Q: The target is a predicted kinase from Streptomycetaceae, possibly just one domain of it, and the binder is a 66-residue minibinder.

Target sequence: MVFKLVESAQARWRAVTAPHLVALVRAGTRFSGGGQGADGGGPSDSFTRMDEVDLLPHLDGTERGLVVMMCGLPGSGKSTYARALESRGYTRLSIDEVVWARIGHDAADLDPADYERLKAAVEQELWNELLELMEAKLPVVIDYSFWNRATRERYKAAVESHGCRWELIRLRADLDTLRRRLAVRNEQTGANSVTVSDEVLERYFAAFEEPVGEGERVIVQE

Starting binder: EREAAKRVLRRRLRRLRELGARPFRRNASGREYDQIFAKARRKAAVLVESGTLTLEEIKEIYEEFA

Computed backbone of the complex, before any changes:
């Protein structure tokens, strides 16, 4: 087991060398959006497949310099929507995904202070990546909750200052819908998800600063 | 734009080189390596498909980290 994992990591590094470059690029383009290995097995597609997500029509293809900002609570379908955009060629920025890759277990098992420090460090790294992506005019989807207005304004200002355009996609659901979706999700995925108690969800719902007049596009979830 | 796109790809490849040089760690570095490996491959494909970089430029960047 251990010996096998070490060899696999070294073998994968060698596979990105020049002798294998054409095969690696062709495999990526041939399976465009189809690969599942990178995101740790993903959610079960028995509910919604990425090609079955109803993306807003102008987001179905990529646009140079477009930054999509997801906005929603746990259970709203935010990450499913963002992954569908990723399958279309957007670069998806997700704090939770990076944290999972680094710690290898449910982030809820960390000491809260350590978890918050890690999230802050990861957010800073992803912020720097966002700046580079915007310089390159590559399409991006920021898979964050964007629950508070101050953070939304900060990101919009950064996007505009780089000559890019943003879209704010609000996936909205009432509290009962969120509870129902989270209950189903927790049963089916089991691991790799932060467990959100009803009490925590209610606090998040009450604290959520609904975008109004912020240029948002609202998608109601049922 | 092209130079920024090269920096984006180089960032991921530098991280892969760093992870590949580390001794084995229980699952964490392997999972992070696999995630970054897949993201780099997907990025390279998107850059070629969009015409932002040529396949030759991608090859040259990968060779920097060989």
């Amino acid at each position: 087991m251990v010996f096998k994992l070490v060899e696999s990591a070294q073998a994968r590094w060698r596979a990105v060398t020049a002798p294998h470059l054409v095969a690696l690029v062709r495999a990526g383009t041939r399976f465009s959006g189809g690969g599942q290995g990178a995101d740790g097995g993903g959610p079960s597609d028995s509910f919604t497949r990425m090609d079955e997500v109803d993306l807003l029509p102008h987001l179905d293809g990529t646009e140079r310099g477009l930054v999509v900002m997801m906005c929603g609570l746990p259970g709203s379908g935010k990450s499913t929507y963002a992954r569908a955009l990723e399958s279309r060629g957007y670069t998806r920025l997700s704090i939770d995904e990076v944290v999972w890759a680094r710690i290898g277990h449910d982030a809820a098992d960390l000491d809260p202070a350590d978890y918050e420090r890690l999230k802050a460090a990861v957010e800073q790294e992803l912020w720097n990546e966002l700046l580079e992506l915007m310089e390159a005019k590559l399409p991006v989807v920021i898979d964050y909750s964007f629950w508070n207005r101050a953070t939304r304004e900060r990101y919009k200002a950064a996007v505009e200052s780089h000559g890019c355009r943003w879209e704010l996609i609000r996936l909205r659901a009432d509290l009962d819908t969120l509870r129902r979706r989270l209950a189903v999700r927790n049963e089916q995925t089991g691991a790799n998800s932060v467990t959100v108690s009803d009490e925590v969800l209610e606090r998040y719902f009450a604290a959520f600063e609904e975008p109004v007049g912020e240029g948002e596009r609202v998608i109601v979830q049922e | 734009e092209r130079e920024a796109a090269k920096r984006v790809l180089r960032r991921r490849l530098r991280r892969l080189r760093e992870l590949g040089a580390r001794p084995f760690r229980r699952n964490a570095s392997g999972r992070e390596y696999d995630q970054i490996f897949a993201k780099a491959r997907r990025k390279a494909a998107v850059l070629v498909e969009s015409g932002t970089l040529t396949l030759e430029e991608i090859k040259e960047i990968y060779e920097e980290f060989a």

What is the site like?

A: It is mostly helical. One part includes the target's Trp13, Leu21 and Val25, and another its Glu97, Arg102, Glu129 and Glu132. All structures and outcomes here are computed rather than measured, with binding predicted from how a model scores the interface.

Q: Each trial alters the parent sequence, meaning the best binder so far. What do Ala38Leu and Phe65Ser do?

A: The design ranks lower, and the parent stays. Binder Ala38, in helix 2, lay against the target's own Ala38, and Phe65, in helix 3, against target Trp13. The variant cannot be placed reliably, so crowding or lost aromatic packing are only possible explanations.

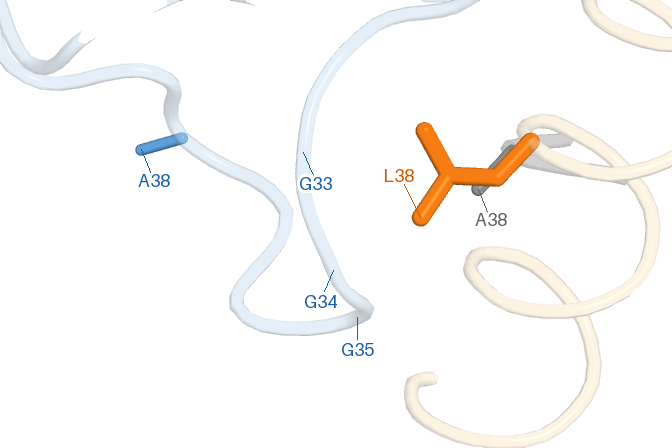
Ala38Leu beside target Gly33, Gly34, Gly35 and Ala38, with the old side chain gray, the new one orange and target residues blue. In every panel, a dashed line is a polar contact in that particular model; the text goes by what most predictions agree on, which may be fewer bonds.

Q: What about Gly20Leu with Phe24Glu?

A: Predicted affinity rises, and both swaps carry forward. In helix 1, binder Gly20 only grazed target Gln10, whereas Leu20 rests against target Trp13 and makes a backbone hydrogen bond to target Arg12 as the pose shifts. Binder loop position 24 has no steady contact either way. The added nonpolar surface may help, but neither swap is tested alone.

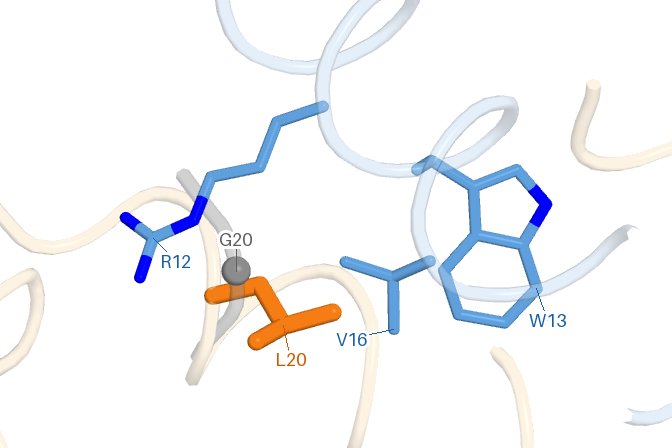
Gly20Leu near target Arg12, Trp13 and Val16, with the old binder overlaid on the new pose.

Q: And Leu13Phe on its own?

A: It is predicted to bind better and joins the parent sequence. Binder Leu13, in helix 1, touched target Trp13, while phenylalanine reaches both that tryptophan and target Leu21. The larger ring plausibly covers this hydrophobic patch more fully. The pose also shifts, bringing binder Leu55 against target Val25 and Arg26.

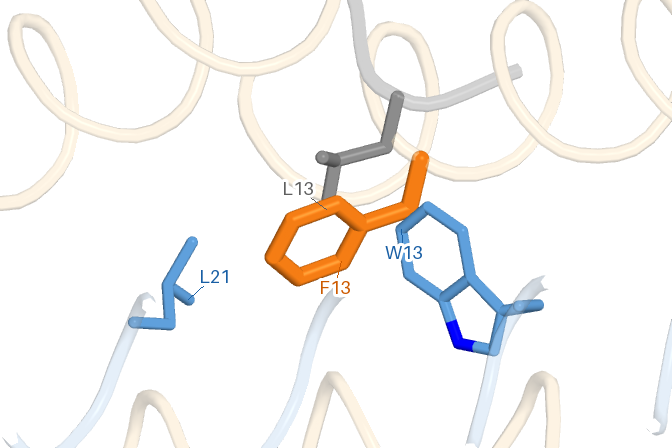
Leu13Phe with target Trp13 and Leu21.

Q: How does Gln35Met fare?

A: It ranks about level and is not kept. Binder Gln35, in helix 2, had no stable partner, while methionine lies against target Glu97, Val98 and Ala101. Offsetting this, perhaps, binder Lys39 approaches the like-charged target Arg92, and binder Val46 leaves target Pro139.

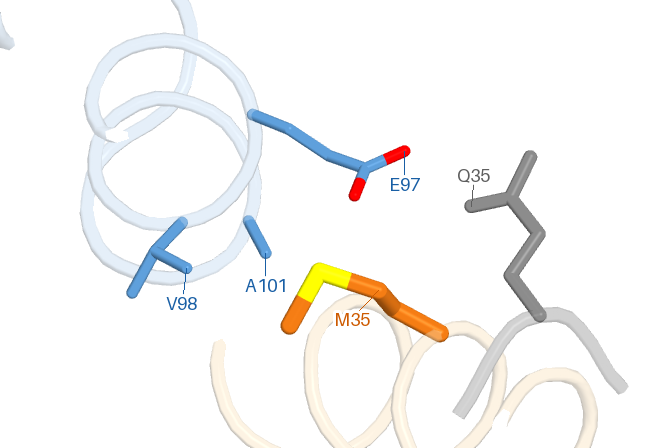
Gln35Met near target Glu97, Val98 and Ala101, with the old binder overlaid on the new pose.

Q: What happens with Glu1Asp and Glu49Met?

A: Predicted binding is far weaker, so the parent stands. At the binder's tip, Glu1 formed a salt bridge with target Arg64 and touched target Lys137. Binder Glu49, in helix 2, only brushed target Thr29 and Arg30. Aspartate keeps the charge with less reach, which might matter, but the variant's placement is too uncertain to tell.

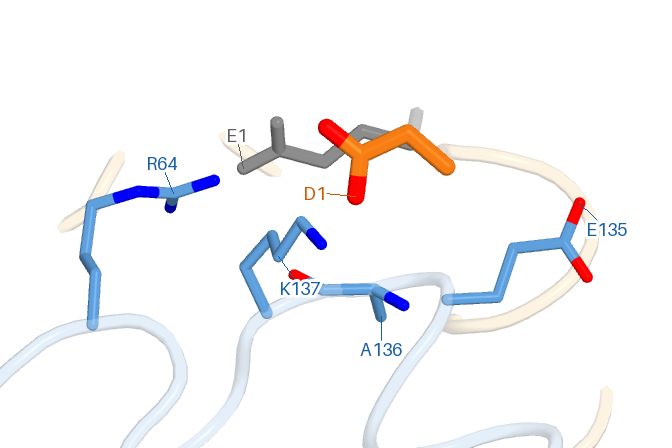
Glu1Asp with target Arg64, Glu135, Ala136 and Lys137.

Q: And Glu1Val, Arg26Asn and Val46His together?

A: They rank far lower, give no dependable pose and are dropped. Valine cannot replace binder Glu1's salt bridge. Binder Val46, in helix 2, nestled against target Gly89, Leu138 and Pro139, where a bigger, more polar histidine may fit poorly. Binder Arg26, in a loop, had no lasting contact.

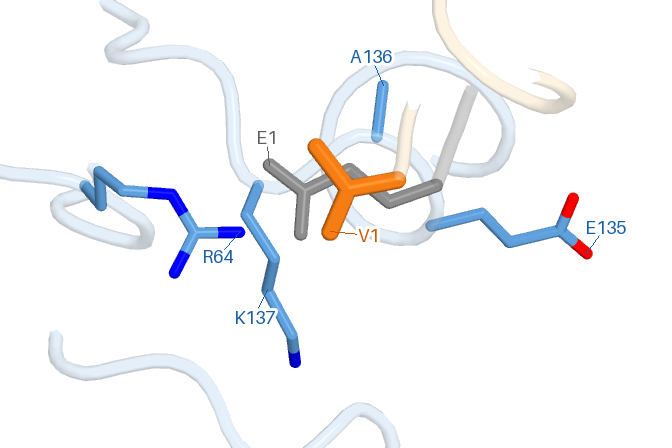
Glu1Val beside target Arg64, Glu135, Ala136 and Lys137.

Q: What comes of Tyr33Gln, Arg42Val and Phe65Ile?

A: The result is inferior by the score and is set aside. In helix 2, binder Arg42 touched target Phe31 and formed a salt bridge with target Glu86; in the shifted pose, valine meets target Phe47 and Gly89 instead. Binder Ile65 still touches target Trp13, and position 33 has no steady partner either way. Losing the charge pair may contribute, though this trial cannot isolate it.

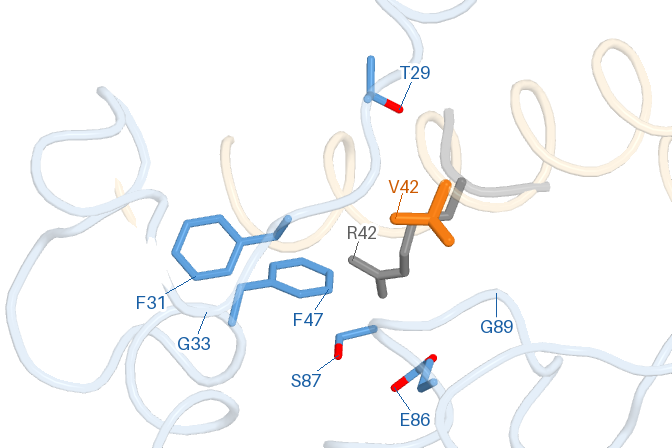
Arg42Val among target residues including Phe31, Phe47, Glu86 and Gly89.

Q: What about Ala4Asn with Tyr62Asp?

A: Predicted affinity falls sharply, and neither is kept. Binder Ala4, in helix 1, sat against target Glu135 and Ala136. Binder Tyr62, in helix 3, covered target Trp13, Thr17 and Ala18, hydrogen bonding to the threonine. A short, charged aspartate probably suits that largely nonpolar patch badly, although no reliable pose emerges to show it.

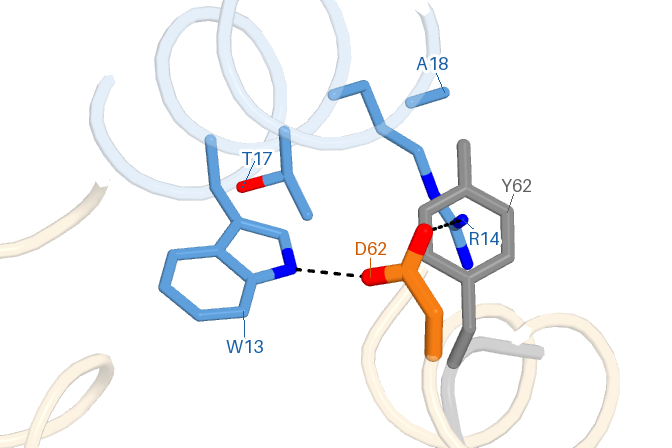
Tyr62Asp with target Trp13, Arg14, Thr17 and Ala18.

Q: And Glu1Arg with Ile58Leu?

A: This pair is predicted to bind far worse, leaving the parent unchanged. Binder Ile58, in helix 3, had no steady target contact. Arginine reverses the charge that paired with target Arg64, so repulsion is plausible, but the new contacts cannot be established.

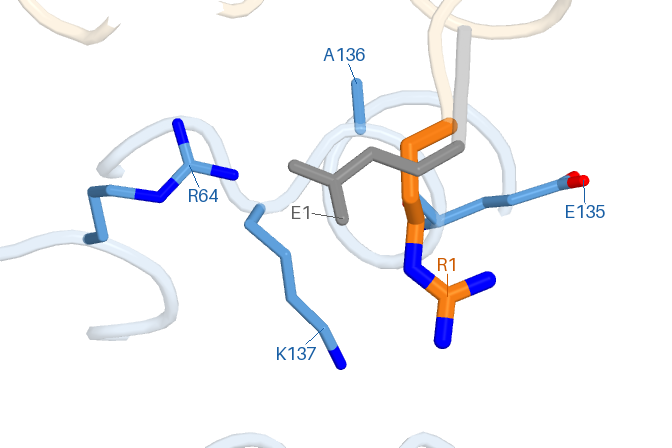
Glu1Arg near target Arg64, Glu135, Ala136 and Lys137.

Q: How do Arg12Tyr and Lys59Glu fare?

A: Predicted binding is far stronger, and both enter the parent sequence. In helix 1, binder Arg12 had no stable partner in the parent, whereas tyrosine lies against target Glu129 and hydrogen bonds to it. In helix 3, binder Glu59 keeps lysine's contact with target Val22 and adds a salt bridge to target Arg26. Either new pairing could explain the gain, as could hydrogen bonds gained by binder Arg11, Arg31 and Tyr33.

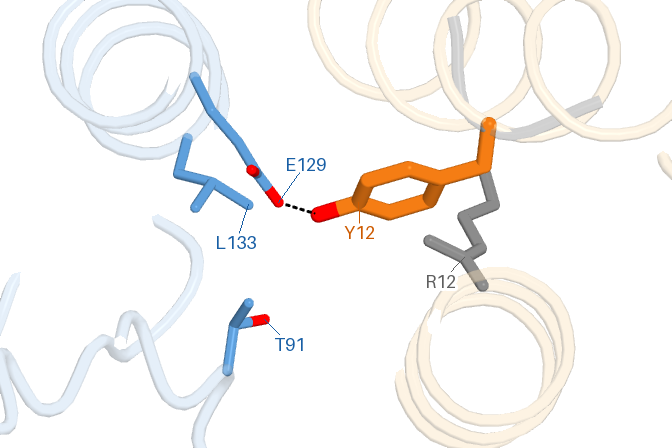
Arg12Tyr with target Thr91, Glu129 and Leu133.

Q: What do Arg31Ser and Glu32Phe do?

A: The design ranks far lower and is discarded. In helix 2, binder Arg31 lay along target Trp100 and Ala101, hydrogen bonding to their backbone, while Glu32 formed a salt bridge with target Arg102. Neither replacement holds a contact, and the pose shifts, suggesting that the original pair anchors this end of the helix.

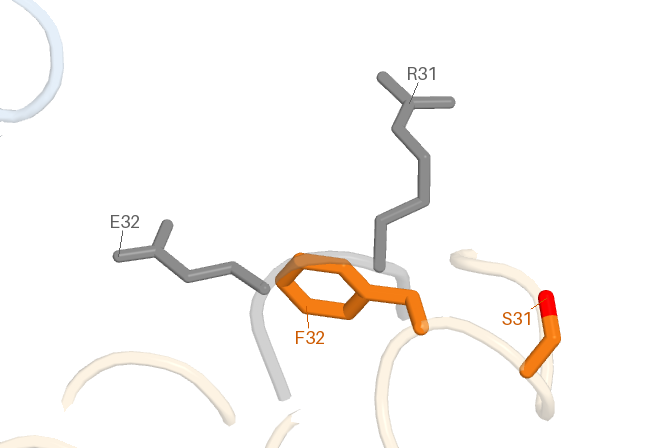
Arg31Ser and Glu32Phe, with the old binder overlaid on the new pose and no target residue close enough to draw.

Q: And Ala4Ser with Leu20Asn?

A: Predicted affinity is about unchanged, so the parent stays. Binder Ser4 keeps alanine's contacts and adds a hydrogen bond to the backbone of target Glu135. Binder Leu20 touched target Ala9, Arg12 and Trp13, of which asparagine retains only Trp13. A gain and a loss may cancel, or both swaps may matter little.

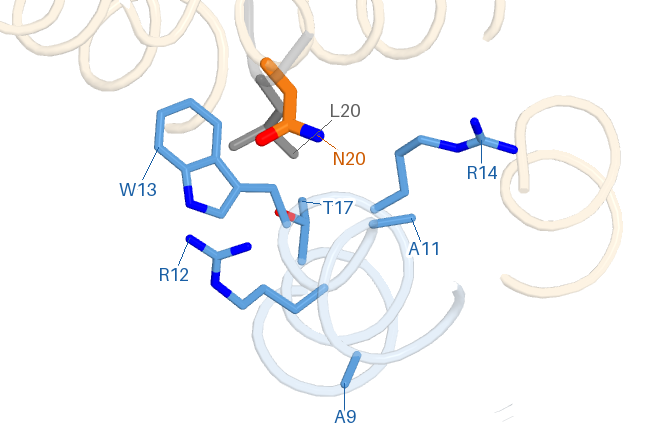
Leu20Asn among target residues including Ala9, Arg12 and Trp13.

Q: What happens when Gln35Met comes with Lys43Ala and Tyr62Ile?

A: The trio is superior by the score and carries forward. Binder Met35 trades glutamine's hydrogen bonds to target Glu97 for packing across target Glu97, Val98 and Ala101. Binder Ala43 gives up lysine's hydrogen bonds to target Gly89 and Thr91 and just grazes target Leu138. Binder Ile62 stays on target Trp13 and Ala18 while exchanging target Val22 for Leu21. Better nonpolar fit may be responsible, but methionine alone was neutral in an earlier parent, so no single swap earns the credit.

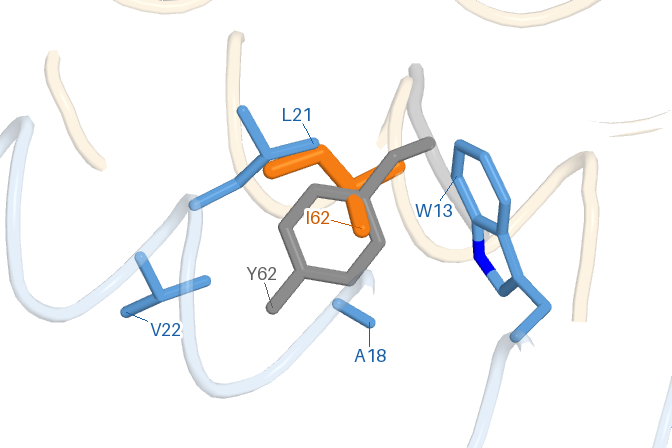
Tyr62Ile with target Trp13, Ala18, Leu21 and Val22.

Q: What about Arg31Trp, Arg41Val and Arg42Ser?

A: They rank about the same and are not adopted. Binder Trp31 loses arginine's hydrogen bonds but still covers target Trp100 and Ala101, also reaching target Asp39 and Gly40. Further along helix 2, Val41 keeps target Leu24 and adds target Thr29 and Phe31. Binder Ser42 exchanges the salt bridge with target Glu86 for a hydrogen bond to target Phe31's backbone. New packing may compensate for the lost polar contacts.

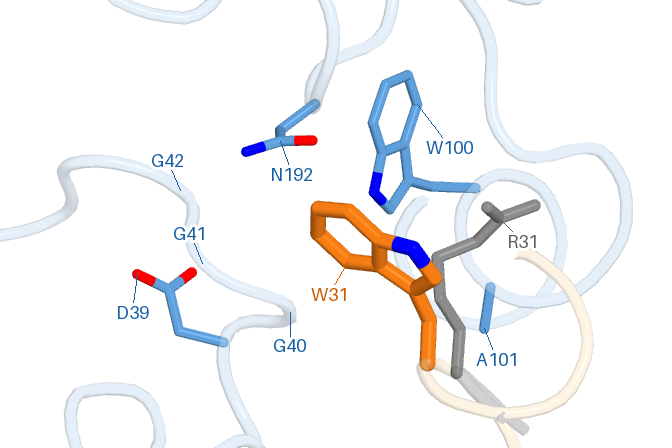
Arg31Trp among target residues including Asp39, Gly40, Trp100 and Ala101.

Q: And Pro23Arg with Leu55Glu?

A: Predicted binding hardly moves, and the parent remains. Binder Pro23, in a loop, had no steady contact, while arginine sits near the like-charged target Lys4 and Arg12. In helix 3, binder Leu55 touched target Val25, Arg26 and Thr29, and glutamate keeps only Val25. Both changes look unfavorable, so the contacts do not explain the tie.

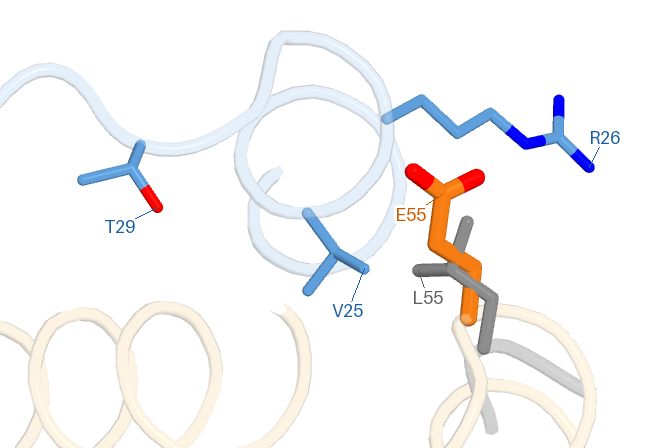
Leu55Glu with target Val25, Arg26 and Thr29.

Q: How do Leu20Ala and Phe65Leu fare?

A: They are about even with the parent by the score and are not kept. Binder Ala20 loses leucine's packing but makes a backbone hydrogen bond to target Arg12, and binder Leu65 only skims target Trp13. New contacts from binder Leu16 and Tyr33 to target Thr17 may make up the difference.

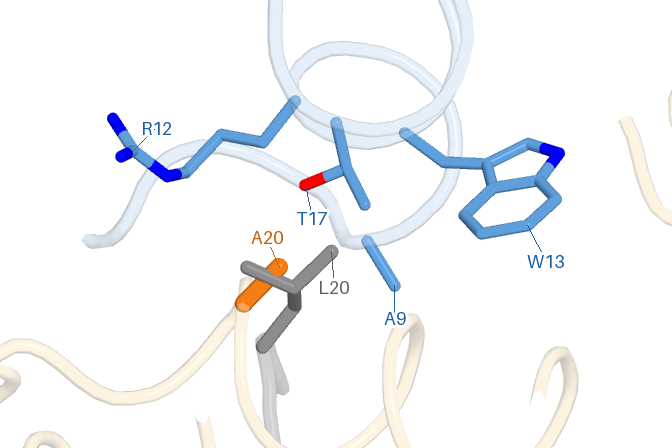
Leu20Ala with target Ala9, Arg12, Trp13 and Thr17.

Q: Which design is best overall?

A: The one carrying Arg12Tyr, Leu13Phe, Gly20Leu, Phe24Glu, Gln35Met, Lys43Ala, Lys59Glu and Tyr62Ile. It is predicted to bind far better than the start, with a confidently modelled interface.

Final sequence: EREAAKRVLRRYFRRLRELLARPERRNASGREYDMIFAKARRAAAVLVESGTLTLEEIEEIIEEFA

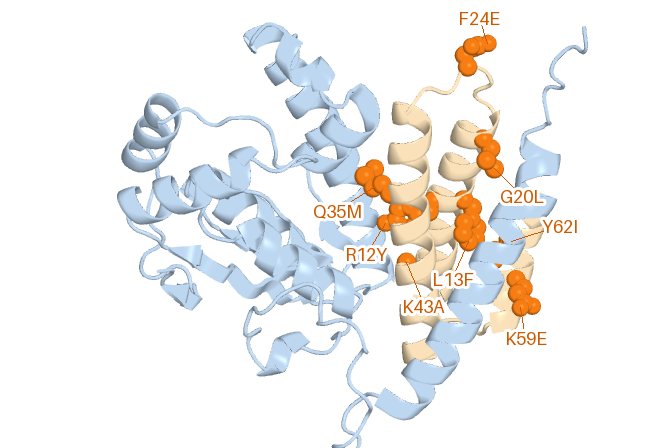
The final complex, with the target pale blue, the binder pale orange and side chains that differ from the start as orange spheres.

Q: What does this target want from a binder?

A: The predictions favor nonpolar cover around target Trp13 and Leu21, supplied by binder Phe13, Leu16, Leu20, Phe37, Ile62 and Phe65. Phe13 is the only gain isolated by a single swap, while position 20 also tolerates asparagine or alanine in the combinations tried.

They also favor matched polar partners: binder Tyr12 with target Glu129, and salt bridges from binder Arg7, Arg11, Glu32 and Glu59 to target Glu135, Glu132, Arg102 and Arg26, respectively. Binder position 31 seems to suit a large side chain, arginine or tryptophan, against target Trp100 and Ala101, with Met35 packing nearby. Binder Arg42's salt bridge appears replaceable.

The warnings all come from combined swaps. Every replacement of binder Glu1 accompanies a steep predicted loss, although its salt bridge is absent from the final model. The predictions therefore favor keeping it, along with compact nonpolar residues at binder positions 38 and 46, while avoiding aspartate at 62 or the joint loss of contacts at 31 and 32.